Mutations in a minibinder against an archaeal Roadblock/LAMTOR2 domain protein

The binder covers a surface of the target made of one helix and the edge of a neighbouring strand. The helix offers an oily strip, with M54, I57, G58, V61 and M62 along it and the positive R50 near one end. The strand, K71 to V76, has backbone groups free to pair with another strand. At one end of that strand lies an acidic loop, E66 to E69, and at the other a polar corner formed by T78, Q79 and H80. The target is a Roadblock/LAMTOR2 domain-containing protein from Archaea. The structures and the binding outcomes described here are all computed estimates, and only experiments could confirm them.

Target sequence: MTATRASLDGILEGLRGTNGVVASTVISRDGIPVASDLPDSVNLEVLALRTAFMQGIGELVMESVEDEEAKTVIIVATQHYILTTPIDERNILVVVLDRSVEVGGMLFDVAETAGTIRRVLEGGS

The starting binder is a 64-residue minibinder.

Starting binder sequence: MVKIIFLLSSGETIEFYIDDDGDVSAYQYGDNDDISDEIIDVLKNAVSAFARDINDLDDEVFEQ

Modelled complex:
């Protein structure tokens, strides 16, 4: 992992400026946080483990289906939406949304953010 | 009620509904017959094994 933490922090802070975004984090597929922008009230370790597991399950199962991949996992919890989407082979973007937002309207912003993070992580120095 | 939505690269979705007892129901949405019942059952079983963790997610991750 050779990404600059400051660039990732800035990208996540920018995402937090979007209405309805409560928290976001970049995690490894093993559930280890890489960068985060979240309130103190969020248990990062539990969030990272649970979301990495669900994304990984979707990807593993769908590997057996030609021309299909699990792209984004959305957990509709009681008070939040929790979205996970792949960044690259090692990393996942997790975004926590307030239930008051329209989750469909956020999918493009989340995907675009993941692409930006991927380019930072791939960027040479 | 909690649910999990798997958004596929095709744009189709597979949805799993988890009730308070942890029982899981699966629904696939779209004009497709591309995803076999066996694949959906494998995914359903995996979701079922994790269902309690998913039901408890708000309480365990966020301040009460």
């Amino acid at each position: 992992m050779t990404a600059t933490r400051a660039s990732l922090d800035g990208i996540l802070e920018g995402l937090r400026g979007t209405n309805g975004v409560v928290a976001s984090t970049v995690i490894s597929r093993d559930g280890i946080p890489v960068a985060s922008d979240l309130p103190d009230s969020v248990n990062l370790e539990v969030l990272a483990l649970r979301t990495a597991f669900m994304q990984g399950i979707g990807e593993l199962v769908m590997e057996s289906v030609e021309d299909e991949e699990a792209k984004t996992v959305i957990i509709v919890a009681t008070q939040h939406y929790i979205l996970t989407t792949p960044i690259d082979e090692r990393n996942i973007l997790v975004v926590v949304l307030d239930r008051s937002v329209e989750v469909g309207g956020m999918l493009f912003d989340v995907a675009e953010t993941a692409g930006t993070i991927r380019r930072v992580l791939e960027g040479g120095s | 009620m909690v649910k999990i939505i798997f958004l596929l690269s095709s744009g189709e979705t597979i949805e799993f509904y988890i009730d308070d007892d942890g029982d899981v129901s699966a629904y696939q949405y779209g004009d497709n017959d591309d995803i076999s019942d066996e694949i959906i059952d494998v995914l359903k079983n995996a979701v079922s094994a994790f269902a309690r963790d998913i039901n408890d997610l708000d309480d365990e991750v966020f301040e009460q």

In the starting model, the binder's first strand pairs with the target's strand through the backbones of K3, I5, L7 and S9. Its helix lays L43, A46, F50, I54 and L57 over the target's helix and nearby strands. Towards the end of that helix, D53 and E60 form salt bridges with the target's R50, D58 hydrogen-bonds at the polar corner, and F62 sits against V42, H80 and V96. Each trial below changed the best design so far, called the parent.

Trial 1 combined K3→L, on the first strand, with F62→I, at the end of the helix. The double mutant was predicted to bind the target more weakly than the parent, so the parent stayed. L3 kept both the backbone pairing and the side-chain contact with the target's V76. I62 still touched H80 and V96 but lost V42, and the binder's L43, I54 and L57 each lost a contact as well. A smaller, non-aromatic side chain at 62 may fill that site less well, but the two mutations were not separated.

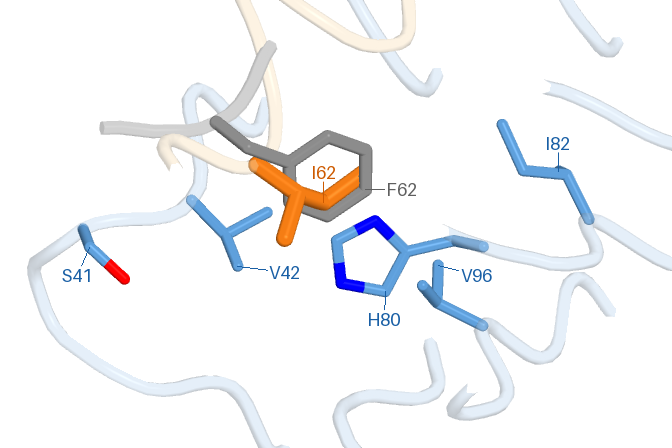
Close-up of F62→I, with the old side chain in gray, the new one in orange and the target's S41, V42, H80, I82 and V96 in blue. Each close-up shows one of several predicted models, with close polar atoms joined by dashes; the text goes by what most predictions agree on, which may be fewer bonds.

Trial 2 made a single mutation, F6→N, in the middle of the first strand. Its predicted effect on binding, judged against the parent, was a reduction, and it was dropped. F6 had rested on the target's G58 and V73, whereas N6 touched only V61. Nearby, the binder's L43 and A46 both lost the target's I57. The likely reason is that a small polar side chain is a poor substitute for an aromatic ring on an oily surface.

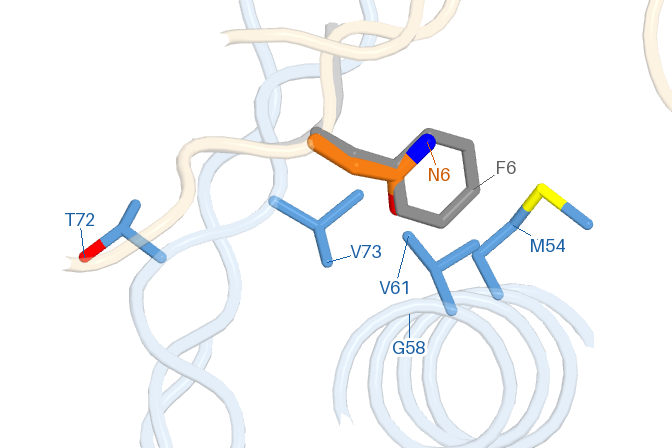
Close-up of F6→N with the target's M54, G58, V61, T72 and V73.

Trial 3 paired L43→N, in the helix, with F62→M. With both in place, binding was predicted to go down by a large margin, and the parent was kept. L43 had touched the target's I57 and V61, and N43 kept only V61. M62 held on to V42 and H80 but lost V96. A polar group facing the oily helix is a plausible cause, though the change at 62 may have contributed.

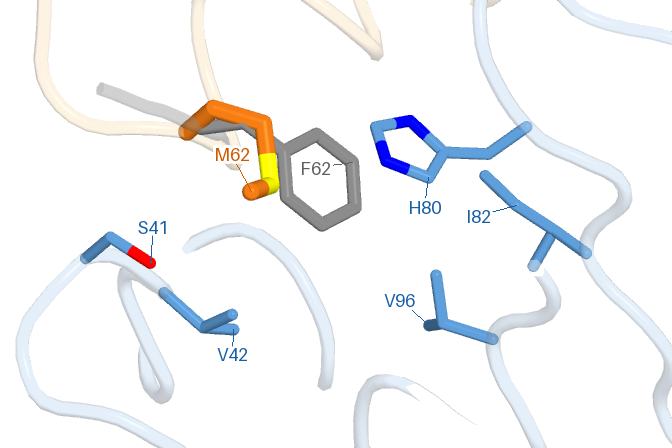
Close-up of F62→M with the target's S41, V42, H80, I82 and V96.

Trial 4 tested V2→M, near the start of the first strand. Carrying it, the binder was predicted to be about as strong as the parent, so it was not adopted. The side chain moved its contact from the target's A77 to I75. The binder's I4 and F6 gained M54, while D53 lost its contacts with R50. These gains and losses may roughly cancel, one oily residue having replaced another.

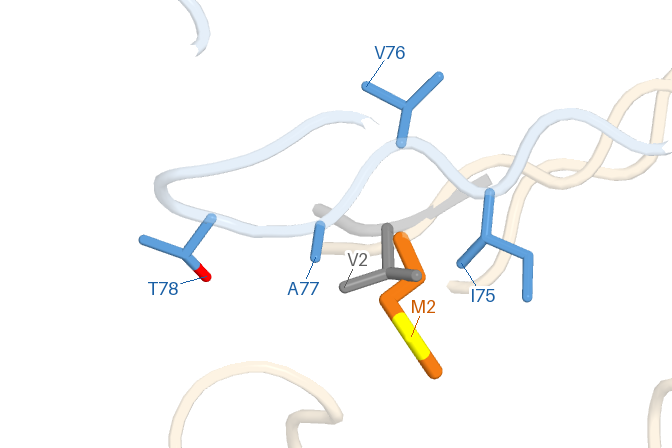
Close-up of V2→M with the target's I75, V76, A77 and T78.

Trial 5 brought together L43→V, L57→R and D58→I, all in the helix. The triple mutant's binding to the target was predicted to be far weaker than the parent's, and the parent stayed. L57 had covered R50, I75 and I82; R57 instead lay against V46 and R50, putting two positive charges close together. D58 had hydrogen-bonded to H80 and to the backbone of T78 and Q79, and I58 made only slight contacts. Like charges and lost hydrogen bonds probably both hurt, but their shares cannot be told apart, and V43 also lost the target's I57.

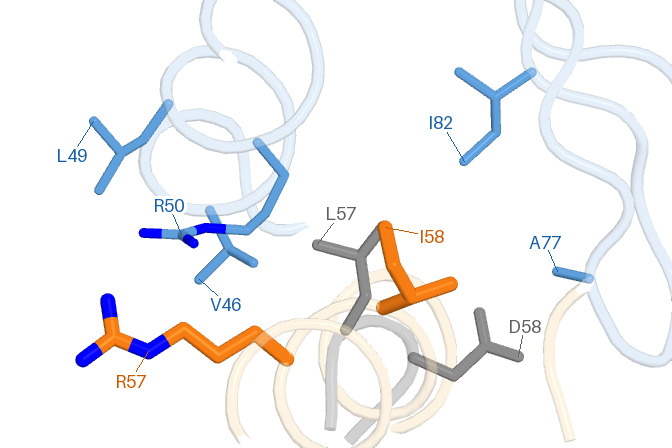
Close-up of D58→I and L57→R, the old binder laid onto the new pose, with the target's V46, L49, R50, A77 and I82.

Trial 6 returned to position 6 with F6→Y alone. Its predicted effect on binding, judged against the parent, was an improvement, and the mutant became the new parent. Y6 kept the contacts with the target's G58 and V73, added M54, and hydrogen-bonded to the backbone of M54 through its side chain. The gain probably comes from keeping the aromatic ring while adding a hydroxyl that can hydrogen-bond.

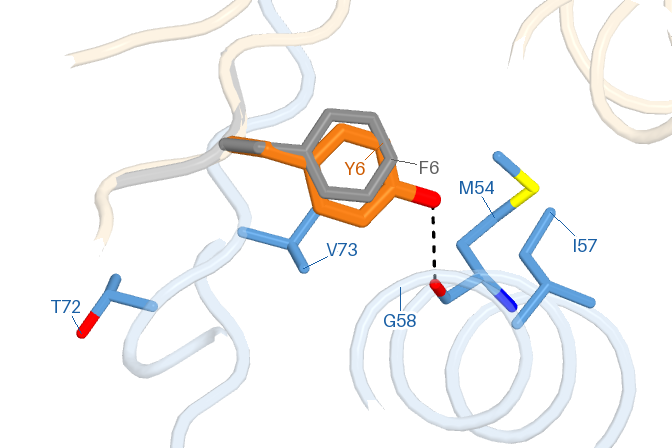
Close-up of F6→Y with the target's M54, I57, G58, T72 and V73.

Trial 7 combined N32→V, in the loop before the helix, with V42→I and L43→V inside it. With these three, binding was predicted to go down by a large margin, and the Y6 parent was kept. N32 had hydrogen-bonded to the target's E68, and V32 made no lasting contact. I42 reached the target's L60, and V43 still touched both I57 and V61. Along the strand, Y6 lost M54 and L7 lost its pairing with K71. The missing hydrogen bond at 32 may matter, but the contacts do not settle which mutation did the harm.

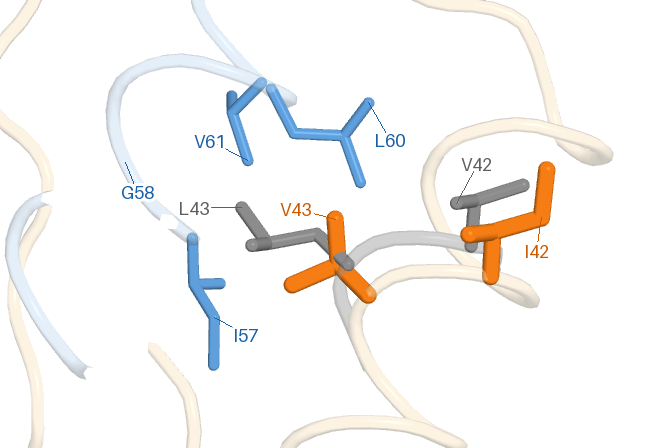
Close-up of L43→V and V42→I with the target's I57, G58, L60 and V61.

Trial 8 joined Y6→A, D58→A and E63→Q, the last in the tail after the helix. Carrying all three, the binder was predicted to be far weaker than the parent, which stayed in place. The model could not place this variant reliably, so its new contacts cannot be read. In the parent, Y6 and D58 both hydrogen-bonded to the target, while E63 only brushed S41. Alanine can replace neither the ring nor the acid, which fits the result without dividing the blame.

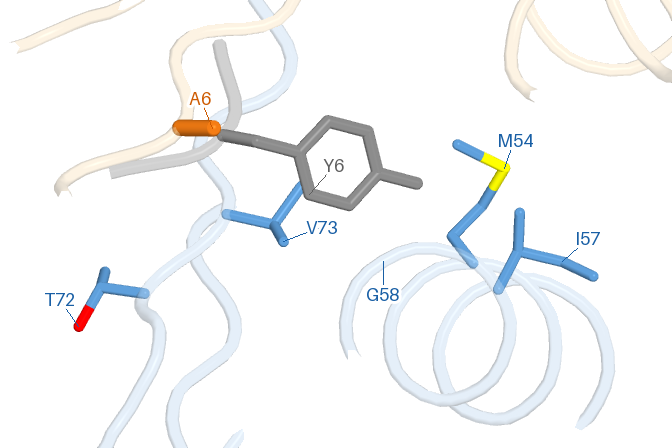
Close-up of Y6→A with the target's M54, I57, G58, T72 and V73.

Trial 9 paired M1→K, at the very start of the chain, with D56→Y, in the helix. The double mutant's binding to the target was predicted to be on par with the parent's, and it was not adopted. K1 touched V76 as slightly as M1 had. D56 had only grazed R50, and Y56 made no lasting contact. Both positions lie at the margin of the interface, which probably explains the small effect.

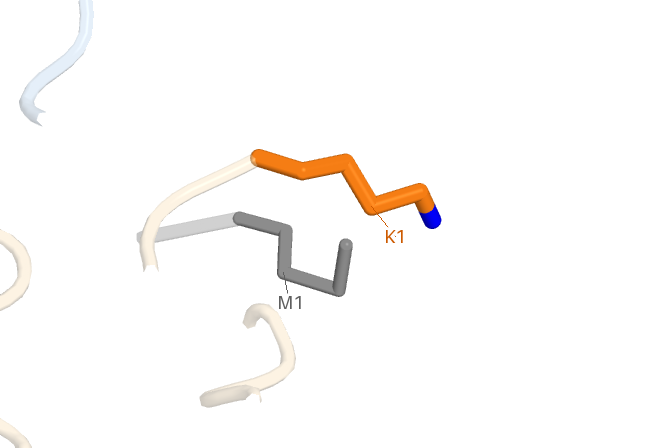
Close-up of M1→K, with no target residue close enough to be drawn.

Trial 10 combined V2→A, on the first strand, with E60→D, late in the helix. The predicted effect on binding, judged against the parent, was an improvement, and both mutations were carried forward. A2 gave up the contact with the target's A77 for a slight one with V76. D60 kept the salt bridge with R50 and also lay against it. The shorter acid may sit more snugly by that positive charge, but the pair was tested only together.

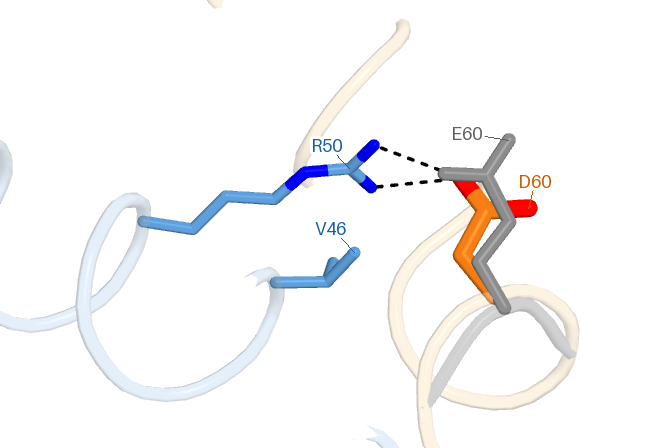
Close-up of E60→D with the target's V46 and R50.

Trial 11 tested Q64→N, at the last residue. With it, binding was predicted to stay flat, and the parent was kept. Q64 had no lasting contact with the target, and N64 only grazed D40 and S41. Exchanging one polar side chain for a similar one at the edge would be expected to change little.

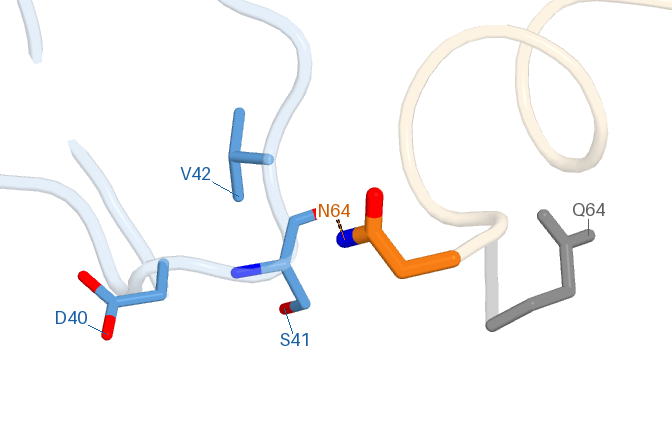
Close-up of Q64→N with the target's D40, S41 and V42.

Trial 12 placed I4→Y and L8→Q together on the first strand. Carrying both, the binder was predicted to be far weaker than the parent, and they were dropped. The strand shifted by one residue: Y4 now paired with the target's V76 in place of K3, and Y6 with I74 in place of I5. L8 had covered M62, E68 and A70, and Q8 kept only a backbone pairing with T72. Losing an oily side chain at 8 may have helped loosen the original alignment, though Y4 could equally be responsible.

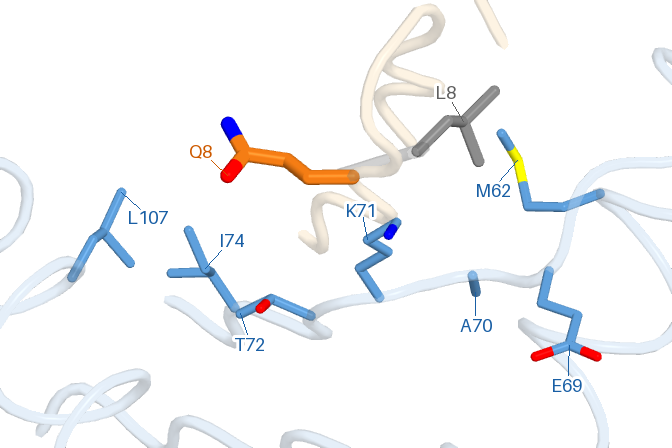
Close-up of L8→Q with the target's M62, E69, A70, K71, T72, I74 and L107.

Trial 13 changed three oily helix residues at once: L43→M, A46→L and L57→I. The triple mutant's binding to the target was predicted to be stronger than the parent's, and it became the new parent. M43 kept V61 but lost the target's I57, which L46 still touched and F50 now reached. The new I57 on the binder held R50 and I82 but lost I75. Contacts were lost as well as gained, so they do not clearly explain the improvement. All three sites did stay oily.

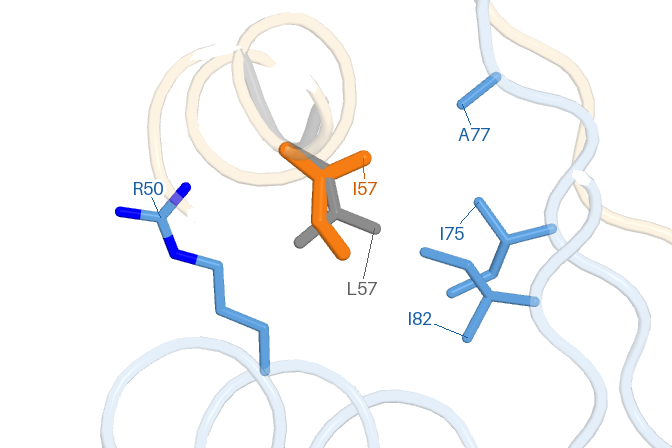
Close-up of L57→I with the target's R50, I75, A77 and I82.

Trial 14 made one mutation, E12→D, on the second strand. Its predicted effect on binding, judged against the parent, was an improvement, and it was carried forward. E12 had held its negative charge close to the target's E68, and D12 only grazed that residue. The binder's L7 also gained I74, and L8 gained A70. The shorter side chain probably eases the repulsion between the two acids.

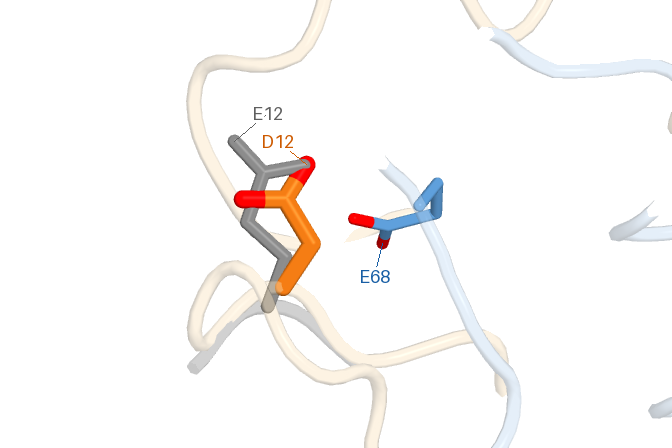
Close-up of E12→D with the target's E68.

Trial 15 tested D34→G, in the loop before the helix. With it, binding was predicted to stay flat, and the parent was kept. D34 had brushed V65 and E66, and G34 brushed only V65. So little contact was at stake that a small effect is unsurprising.

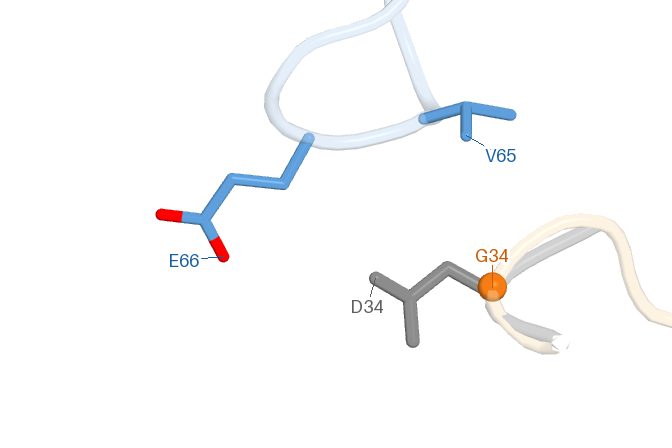
Close-up of D34→G with the target's V65 and E66.

Trial 16 tested F62→Q on its own. Carrying it, the binder was predicted to be weaker than the parent, and it was dropped. F62 had covered V42, H80, I82 and V96; Q62 exchanged all of that for one hydrogen bond to Q79. That bond probably does not repay the loss of a large aromatic side chain from a mostly oily site.

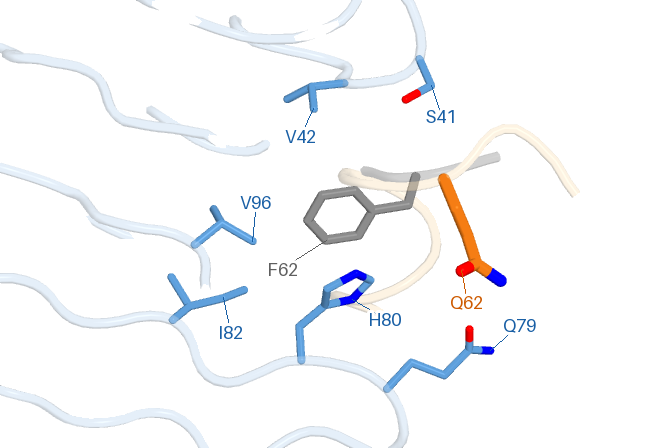
Close-up of F62→Q with the target's S41, V42, Q79, H80, I82 and V96.

Trial 17 combined N32→Y, in the loop, with D58→T, in the helix. The double mutant's binding to the target was predicted to be far weaker than the parent's, and the parent stayed. Y32 only grazed E68, much as N32 had grazed V65 and E68. T58 rested on A77 and lost every hydrogen bond D58 had made with T78, Q79 and H80. That loss is the likelier cause, though Y32 cannot be excluded.

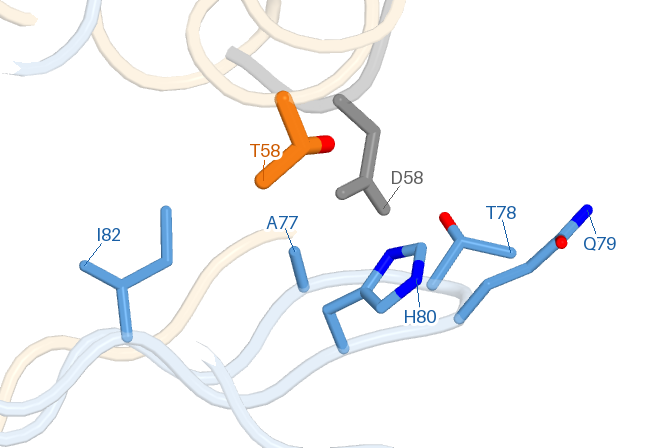
Close-up of D58→T with the target's A77, T78, Q79, H80 and I82.

The best design overall is therefore the one from trial 14, which carries V2→A, F6→Y, E12→D, L43→M, A46→L, L57→I and E60→D. It is predicted to bind far more strongly than the starting binder.

Final binder sequence: MAKIIYLLSSGDTIEFYIDDDGDVSAYQYGDNDDISDEIIDVMKNLVSAFARDINDIDDDVFEQ

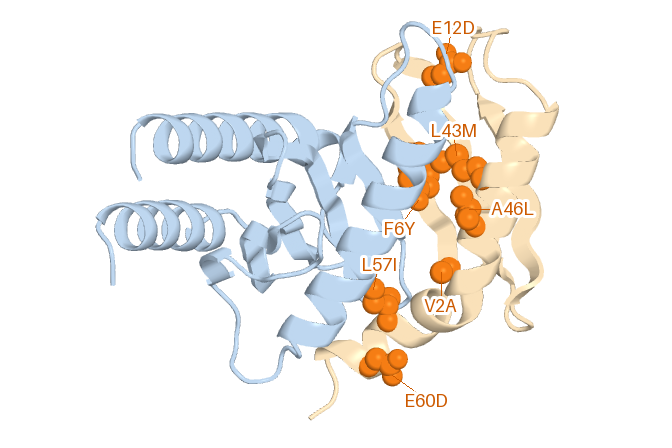
The whole final complex, target pale blue and binder pale orange, with the side chains that differ from the start as orange spheres.

What this target wants, as far as the predictions favor anything, is a strand paired along K71 to V76 and an oily helix beside it, with polar groups at a few set places. Position 6 calls for an aromatic side chain, best with a hydroxyl: tyrosine beat phenylalanine, and asparagine alone did worse. Position 62 also favors phenylalanine. Glutamine alone weakened predicted binding, and isoleucine and methionine appeared only in losing combinations.

Position 58 favors aspartate, which hydrogen-bonds at the T78 to H80 corner. Isoleucine, alanine and threonine there all came with large predicted losses, though always alongside other mutations. Facing the helix, positions 43, 46 and 57 appear to suit methionine, leucine and isoleucine, a set tested only as a group. Asparagine or valine at 43 and arginine at 57 occurred only in designs that fared far worse. Leucine at 8 also looks worth keeping, on the evidence of one double mutant.

Charge should follow the target. An acid at 60 suits R50, with aspartate possibly better than glutamate, while a positive charge at 57 is best avoided. Near E68 the advice reverses: an acid at 12 should be kept short, so that it stays clear of the target's own. Positions 1, 34, 56 and 64 lie at the margin, and the changes tried there made little predicted difference.